Q: The target is the flagellar basal body rod protein N-terminal domain-containing protein from Pseudomonadota.

Target sequence: MNDIASISQTLVNAMNIQDMRVKVASMNVANLNVPGSKGVFFDYKHLMKDVSLQNLAYNQVSMSKYQSNIPLSSIKLDEQTFEAVTASGRYQGIAEMLNRSYGLMQLAIQGKEF

Starting minibinder: MKKKKKKKKRKGQLSKLLSGVMEIEKLLDKKIKKASKKDKKKKKKRYKKAKKELKPLKKQMKKLMKDIEEEID

Here is the predicted structure of the unmutated complex.
């Protein structure tokens, strides 16, 4: 039972991290044409390590700890575009896994009793 | 000596997902046996279909989580 419950937490955590990757990359692309703006670095690799090693839920972690301002000159359009597309695809794939696993969890446990 | 979670670093997210899938499969096997003993053919068929759906889900989880973990390294 505990292993089944961890499926949702693990997939939701991964989805939230991918969502933030998309948001940061999209913001960086949008800001390339805004004079005086800064880029943002999202250290999702460090966030994922901390979430995994410390068994934390996504809502127990301050996102600002993993984000920092960087010079806009270090932002490359092709890299941010690739980041946004990759993270968006992963978000959608994880969401599909969550939806499919939800139906199987309900059936295996006893339908809708919770 | 306690379980692994006391003594060593935690398993990766992929291992947690696969353990959950294995538990779902075990529960479905129990329901299939129970439905077979009670001759409930519609329930048995539904549980067997659900068990078949676990295999591609497990494969999808492995591929996606490995791709993500490769980026971390």
């Amino acid at each position: 039972m505990n292993d089944i419950a961890s499926i949702s937490q693990t997939l939701v955590n991964a989805m939230n991290i991918q969502d933030m990757r998309v948001k940061v990359a999209s913001m960086n692309v949008a800001n390339l044409n805004v004079p005086g703006s800064k880029g943002v670095f999202f250290d999702y690799k460090h966030l994922m390590k901390d979430v995994s090693l410390q068994n934390l839920a996504y809502n127990q972690v301050s996102m600002s700890k993993y984000q920092s301002n960087i010079p806009l000159s270090s932002i490359k359009l092709d890299e941010q575009t690739f980041e946004a597309v990759t993270a968006s695809g992963r978000y959608q794939g994880i969401a599909e896994m969550l939806n499919r696993s939800y139906g199987l969890m309900q059936l295996a446990i006893q339908g809708k009793e919770f | 000596m306690k379980k692994k979670k006391k003594k060593k670093k935690r398993k990766g997210q992929l291992s947690k997902l696969l353990s959950g899938v294995m538990e779902i499969e075990k529960l479905l096997d129990k329901k299939i046996k129970k439905a077979s003993k009670k001759d409930k053919k519609k329930k048995k068929k539904r549980y067997k279909k659900a068990k078949k759906e676990l295999k591609p889900l497990k494969k999808q989880m492995k591929k996606l989580m490995k791709d993500i973990e490769e980026e971390i390294d």

A: The structures and all effects on binding discussed here are computed predictions, not measurements.

Q: What happens with R10Q, L17Q, E23A and E53K in the binder? Loop residue R10 has no lasting contact. In helix 1, L17 packs against target I7, T10 and L11, and E23 against target I4, near D3. In helix 2, E53 touches target L104.

A: Predicted binding is greatly reduced, with no reliable pose, so the starting design stays the reference. Putting polar glutamine on a largely nonpolar patch at position 17 may be costly, but the four effects cannot be separated.

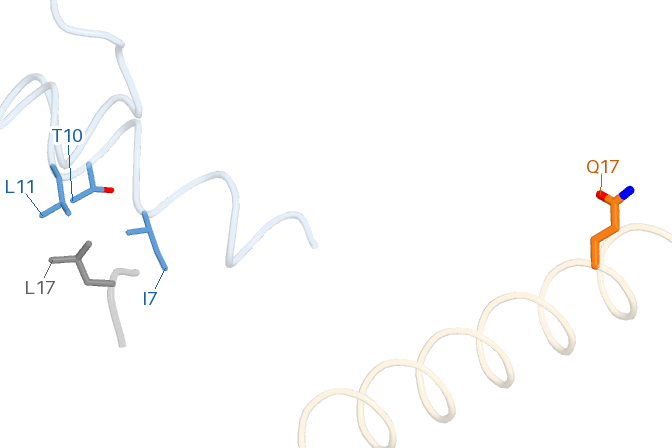
L17Q overlaid on the reference pose near target I7, T10 and L11, with the old side chain gray, the new one orange and target residues blue. These views use one predicted model apiece and draw its polar contacts as dashes; the text goes by what most predictions agree on, which may be fewer bonds.

Q: What about L57Y? This helix 2 leucine rests on target M97 and S101.

A: The mutant underperforms in silico. Tyrosine keeps both contacts and adds target R100. Elsewhere, binder Q13 gains hydrogen bonds, while binder E71 loses its salt bridge to target R21. The larger ring may shift how the helix sits.

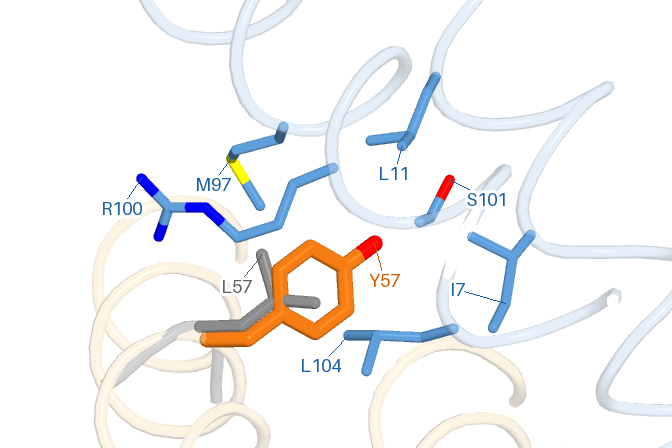
L57Y with target M97, R100, S101 and L104.

Q: How does I24K fare? In helix 1, I24 lies against target I4 and M105.

A: It is a much poorer predicted binder. The pose changes, with the lysine touching target Y102, M105, Q106 and I109. A charge is probably hard to accommodate between the two hydrophobic residues that isoleucine contacts.

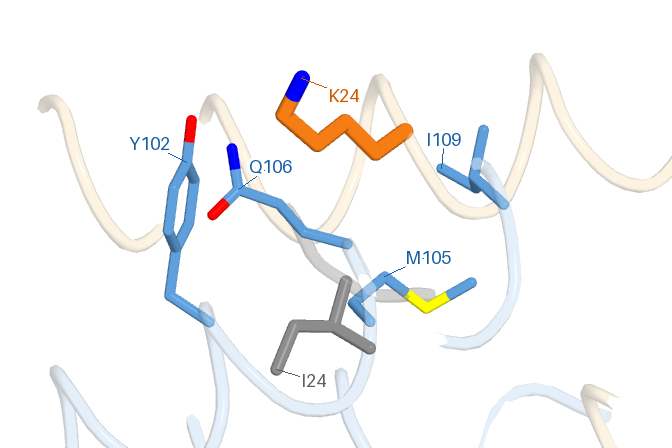
I24K with target Y102, M105, Q106 and I109, the old binder overlaid on the mutant's pose.

Q: Take E23R, I24A, L28M and P56V together. Binder E23 sits by target D3 and I4, I24 touches target I4 and M105, and L28 meets target A108. P56, in helix 2, has no consistent partner.

A: The modelled interaction gets far weaker, and no dependable pose emerges. Arginine could relieve the repulsion with target D3, but alanine removes much of the hydrophobic surface at position 24. That loss is a plausible cause, though it is not isolated.

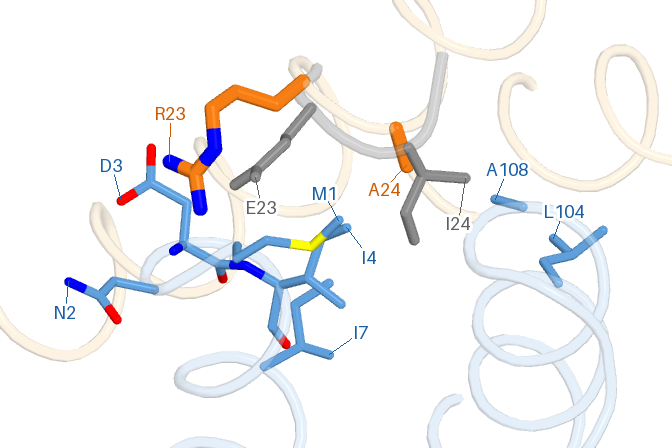
I24A and E23R overlaid on the reference pose near target D3, I4, I7, L104 and A108.

Q: What does L57Q do where the binder's leucine meets target M97 and S101?

A: Predicted binding is sharply reduced. Glutamine hydrogen-bonds to target S101 and touches R100 but leaves M97, and binder Q60 loses its hydrogen bond to target R100. Taken with the tyrosine result, this suggests that the site prefers a nonpolar side chain of moderate size.

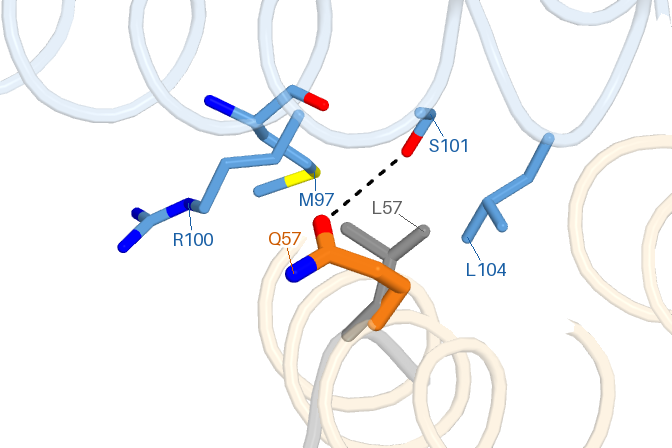
L57Q with target M97, R100, S101 and L104.

Q: Suppose L57Q comes with G20T, L27D and K31W in helix 1. Binder G20 grazes target D3, I4 and I7, L27 rests on target A108, and K31 skims target residues L107 to Q110.

A: This mutant underperforms badly in silico and has no trustworthy pose. L57Q is damaging by itself, so little can be learned about the others, although aspartate at position 27 would bring a charge against a nonpolar surface.

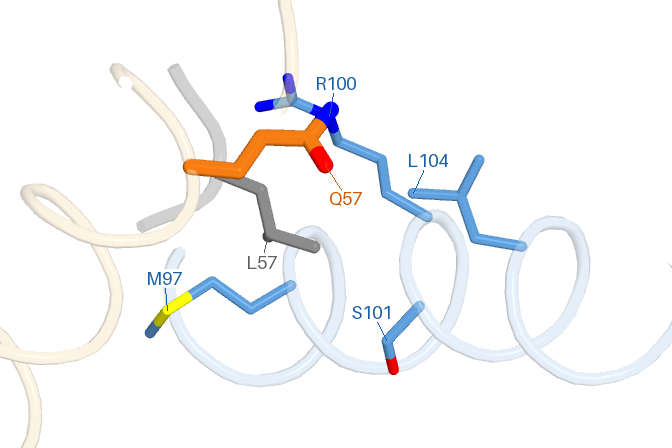
L57Q overlaid on the reference pose near target M97, R100, S101 and L104.

Q: And I72Q? This isoleucine, at the far end of helix 2, packs against target K45, M48 and K49.

A: The modelled interaction becomes much weaker, and the binder's placement is uncertain. Isoleucine probably covers the methionine and the hydrocarbon stems of the lysines, which a polar amide would do poorly.

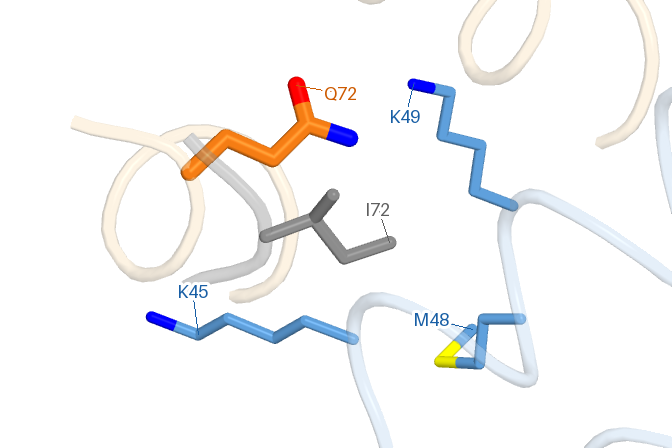
I72Q with target K45, M48 and K49.

Q: What about Q13P? Binder Q13 sits at the start of helix 1, touching target T10 and S52.

A: Predicted binding is improved, and this mutant becomes the reference. Proline keeps only the contact with target S52, while binder M65 now reaches target M97. The local contacts do not explain the gain. Proline often suits the first turn of a helix, so it may steady the backbone.

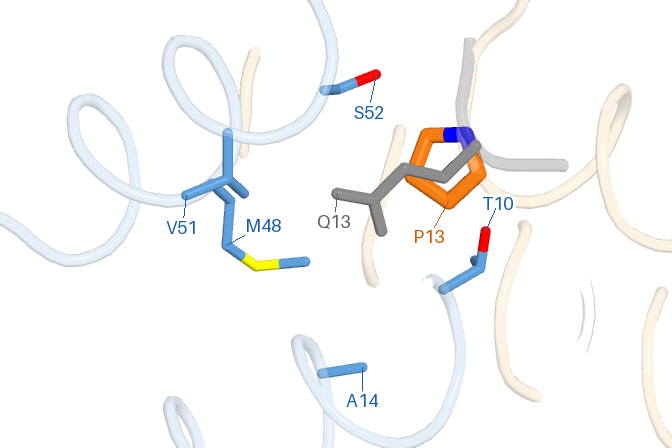
Q13P with target T10, A14, M48, V51 and S52.

Q: How does I72Q behave in this reference, where binder I72 touches target M48 and K49?

A: It is again a far poorer predicted binder, without a reliable pose. The same result in two backgrounds supports the idea that this end of helix 2 needs a hydrophobic anchor.

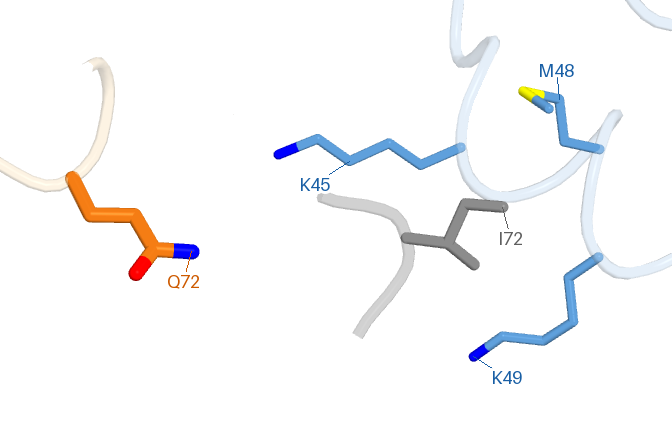
I72Q overlaid on the reference pose near target K45, M48 and K49.

Q: What follows from K16H? In the reference, this helix 1 lysine hydrogen-bonds to the backbone of target S52.

A: Predicted binding is strongly reduced. Histidine only brushes target D3, S6, T10 and S52. Binder P13 gains a hydrogen bond to target S52 and a little packing appears elsewhere, but binder L64 loses target R90 and G93, and binder M65 loses target M97. Lysine's reach and charge may help hold the pose.

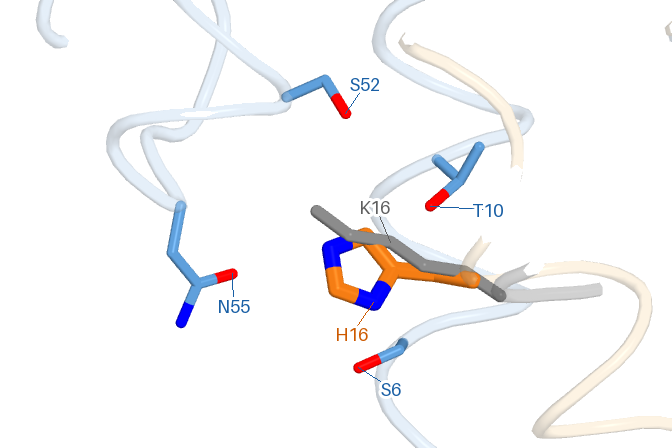
K16H with target S6, T10, S52 and N55.

Q: Consider L27I, L28F, R46M and A50G. Both binder leucines rest on target A108. In helix 2, R46 touches target L107 and forms a salt bridge with E113, while A50 hardly reaches target L104 and L107.

A: The mutant outperforms in silico, so all four mutations enter the reference. Binder I27 keeps target A108, and F28 spans target L107 and A108. M46 gives up the salt bridge but packs against target L107, G111 and E113, while G50 remains marginal. Binder K31 gains hydrogen bonds to the backbone of target A108 and I109. A closer nonpolar fit around this end of the target helix is a likely reason, though no single mutation can be credited.

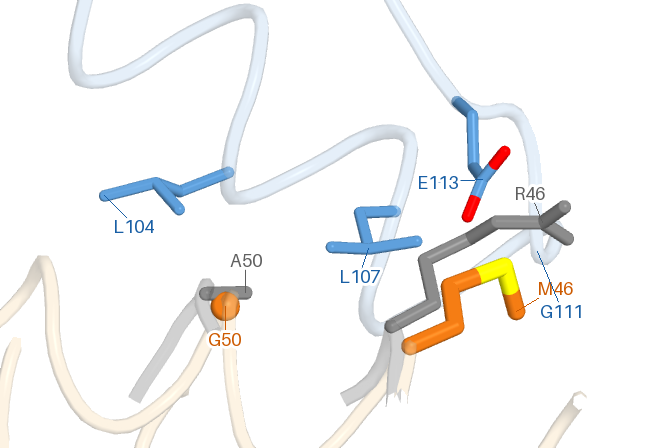
R46M and A50G with target L104, L107, G111 and E113.

Q: What of Y47F, E53D, L57M and E71Q, all in helix 2? Y47 touches target L107, E53 target L104, and L57 target M97 and S101. E71 hydrogen-bonds to target Y44 and pairs with the charge of target R90.

A: The modelled interaction gets much weaker. Binder F47 adds target G111 and D53 keeps target L104, but M57 moves off target M97 toward R100 and L104. Binder Q71 hydrogen-bonds to target R21, Y44 and K45, yet lacks the salt bridge. Losing that charge pair may matter, as may thinner cover on target M97, which binder M65 also leaves.

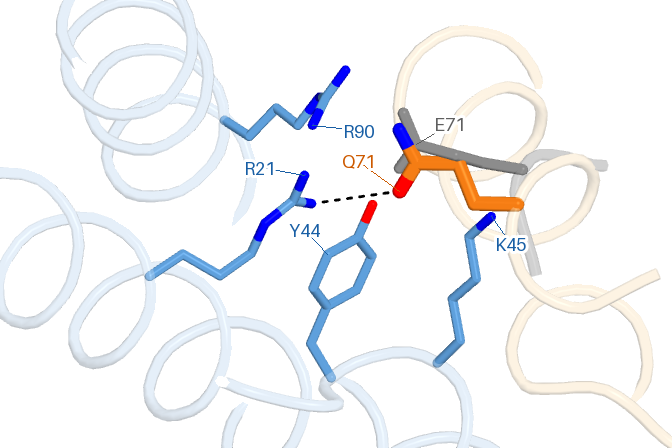
E71Q with target R21, Y44, K45 and R90.

Q: And G12S, in the loop before helix 1, where the binder's glycine just grazes target S52?

A: Predicted binding is essentially unchanged, and the reference stays. Serine makes the same faint contact, so there seems to be room for it. Binder K16 loses its hydrogen bond to target S52, which suggests that this bond alone does not explain the K16H result.

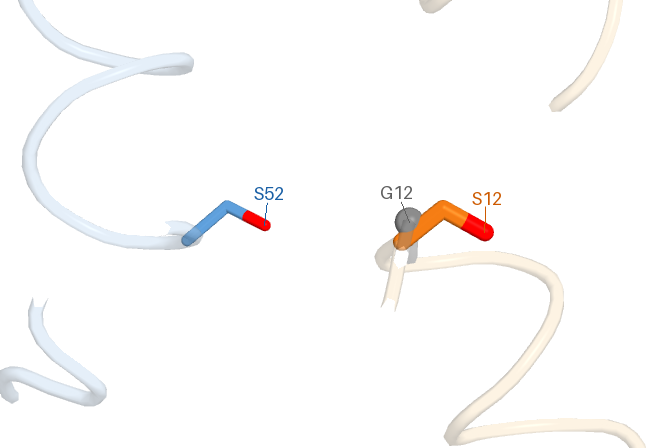
G12S with target S52.

Q: How do R10H, K16E, F28H and M61R fare together? Binder R10 now touches target L53, K16 bonds to the backbone of target S52, F28 covers target L107 and A108, and M61 in helix 2 meets target M97.

A: They give a much poorer predicted binder with no credible pose. Two hydrophobic contacts turn polar or charged, and the charge at position 16 is reversed. Any of these could contribute.

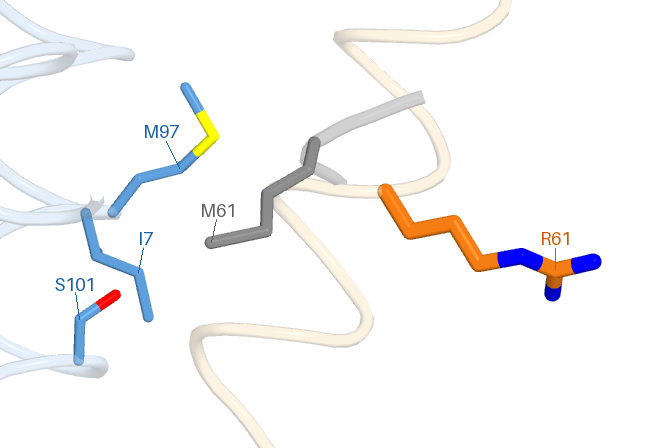
M61R overlaid on the reference pose near target I7, M97 and S101.

Q: What does I24E do to the binder's contact with target I4 and M105?

A: It underperforms heavily in silico, with no convincing pose. Since lysine also fares poorly here, the likely problem is burying a charge of either sign in a hydrophobic site.

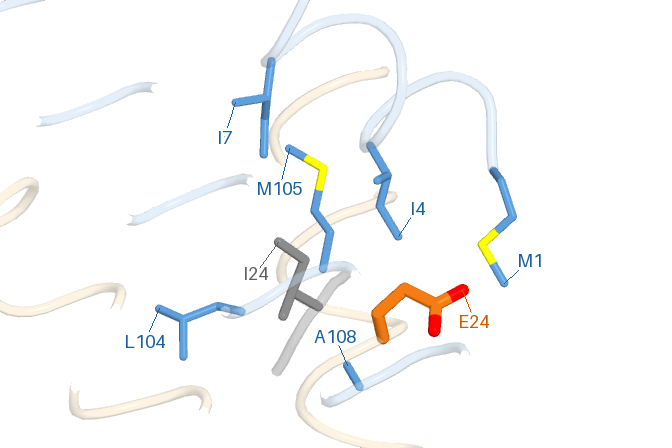
I24E overlaid on the reference pose near target I4, I7, L104, M105 and A108.

Q: Take F28K, M46R, L57Y and M65F. Binder F28 lies on target L107 and A108, and M46 on target L107, G111 and E113. Binder L57 and M65 both touch target M97, and L57 also meets S101.

A: Predicted binding is greatly reduced, and the pose is unresolved. L57Y is unfavorable alone in the starting design, and lysine at position 28 replaces a ring on a nonpolar patch. The earlier reference accommodates arginine at position 46, making it a less obvious suspect.

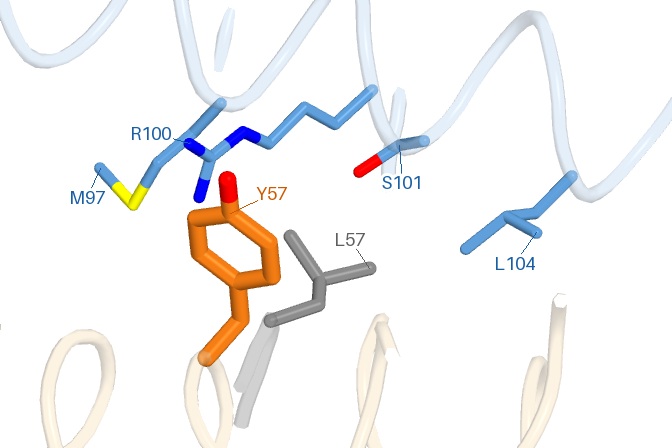
L57Y overlaid on the reference pose near target M97, R100, S101 and L104.

Q: What about G20A? This helix 1 glycine lies near target D3, I4 and I7, scarcely touching them.

A: The modelled interaction is far weaker. Alanine packs against target D3 and I7, and binder P13 and L54 gain contacts. However, binder S19 loses its hydrogen bond to target D3, and binder L64 and M65 lose target G93 and M97, respectively. Glycine probably lets the helices approach so closely that even a methyl group disturbs the fit.

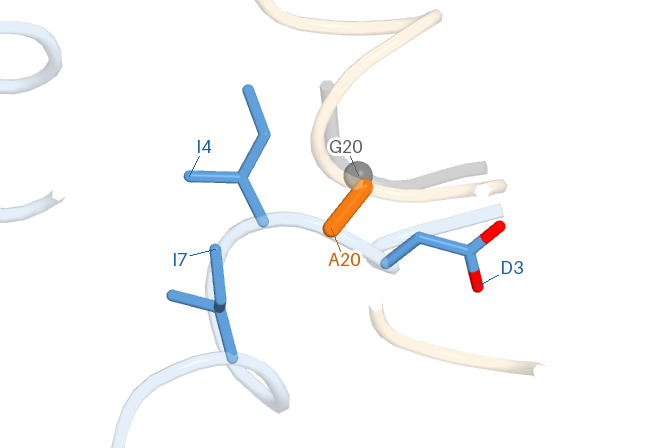
G20A with target D3, I4 and I7.

Q: What happens with E23K, G50A, Q60E and E71D? Binder E23 touches target D3 and I4, G50 skims target L104 and L107, Q60 rests on target M97, and E71 engages target Y44 and R90.

A: The mutant is a far poorer predicted binder. Binder K23 keeps target I4 without the repulsion from D3, and A50 stays marginal. E60 forms a salt bridge with target R100, while the shorter D71 keeps the one with target R90 but loses Y44. Binder K31 loses its hydrogen bonds to the target backbone, and binder M65 leaves target M97. Better charge pairing apparently fails to offset these losses, though the responsible mutation is unclear.

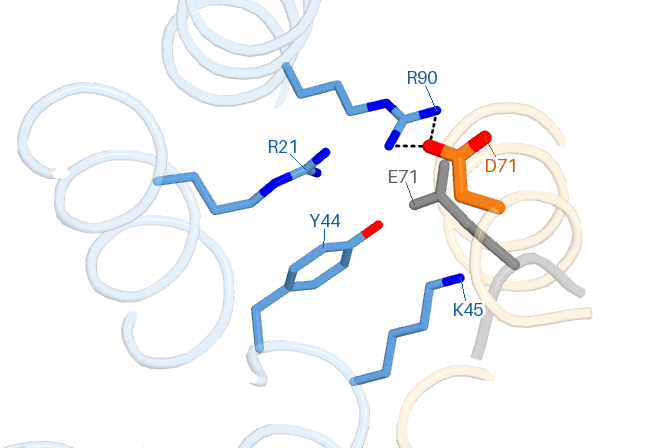
E71D with target R21, Y44, K45 and R90.

Q: Which design is the best overall?

A: The best predicted binder carries Q13P, L27I, L28F, R46M and A50G. It outperforms the starting design in silico, and its modelled interface is confident.

Final sequence: MKKKKKKKKRKGPLSKLLSGVMEIEKIFDKKIKKASKKDKKKKKKMYKKGKKELKPLKKQMKKLMKDIEEEID

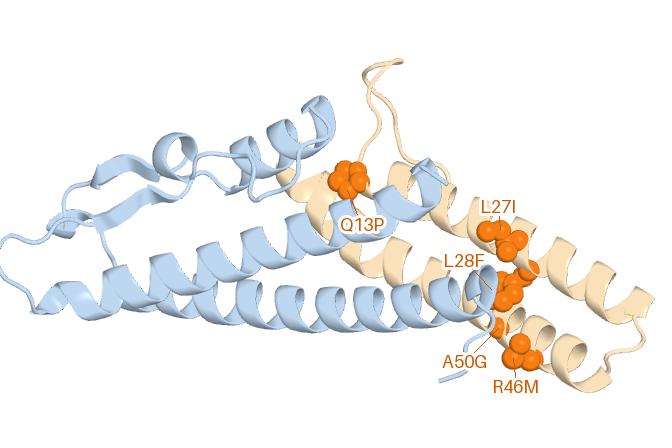
The final complex, with the target pale blue, the binder pale orange and side chains that differ from the start as orange spheres.

Q: What does this target want from a binder?

A: The predictions favor two helices that lay hydrophobic side chains along the target's helical surface. The clearest preferences are binder I24 against target I4 and M105, L57 against target M97 and S101, and I72 against target M48 and K49. They also favor glycine at binder position 20, lysine at 16 and proline at 13, while position 12 tolerates serine.

Binder I27, F28, M46 and G50 are favored as a set around target L107 and A108. Binder L17 on target I7 and L11, M61 on target M97, and E71 by target Y44 and R90 look worth keeping, though they change only in combinations. Binder L64, M65 and I68 add packing without being tested alone.

The predictions argue against a charge at binder position 24, glutamine at 57 or 72, histidine at 16, and extra bulk at 20 or 57. In these mutants, a new hydrogen bond or salt bridge does not appear to make up for disturbed hydrophobic packing.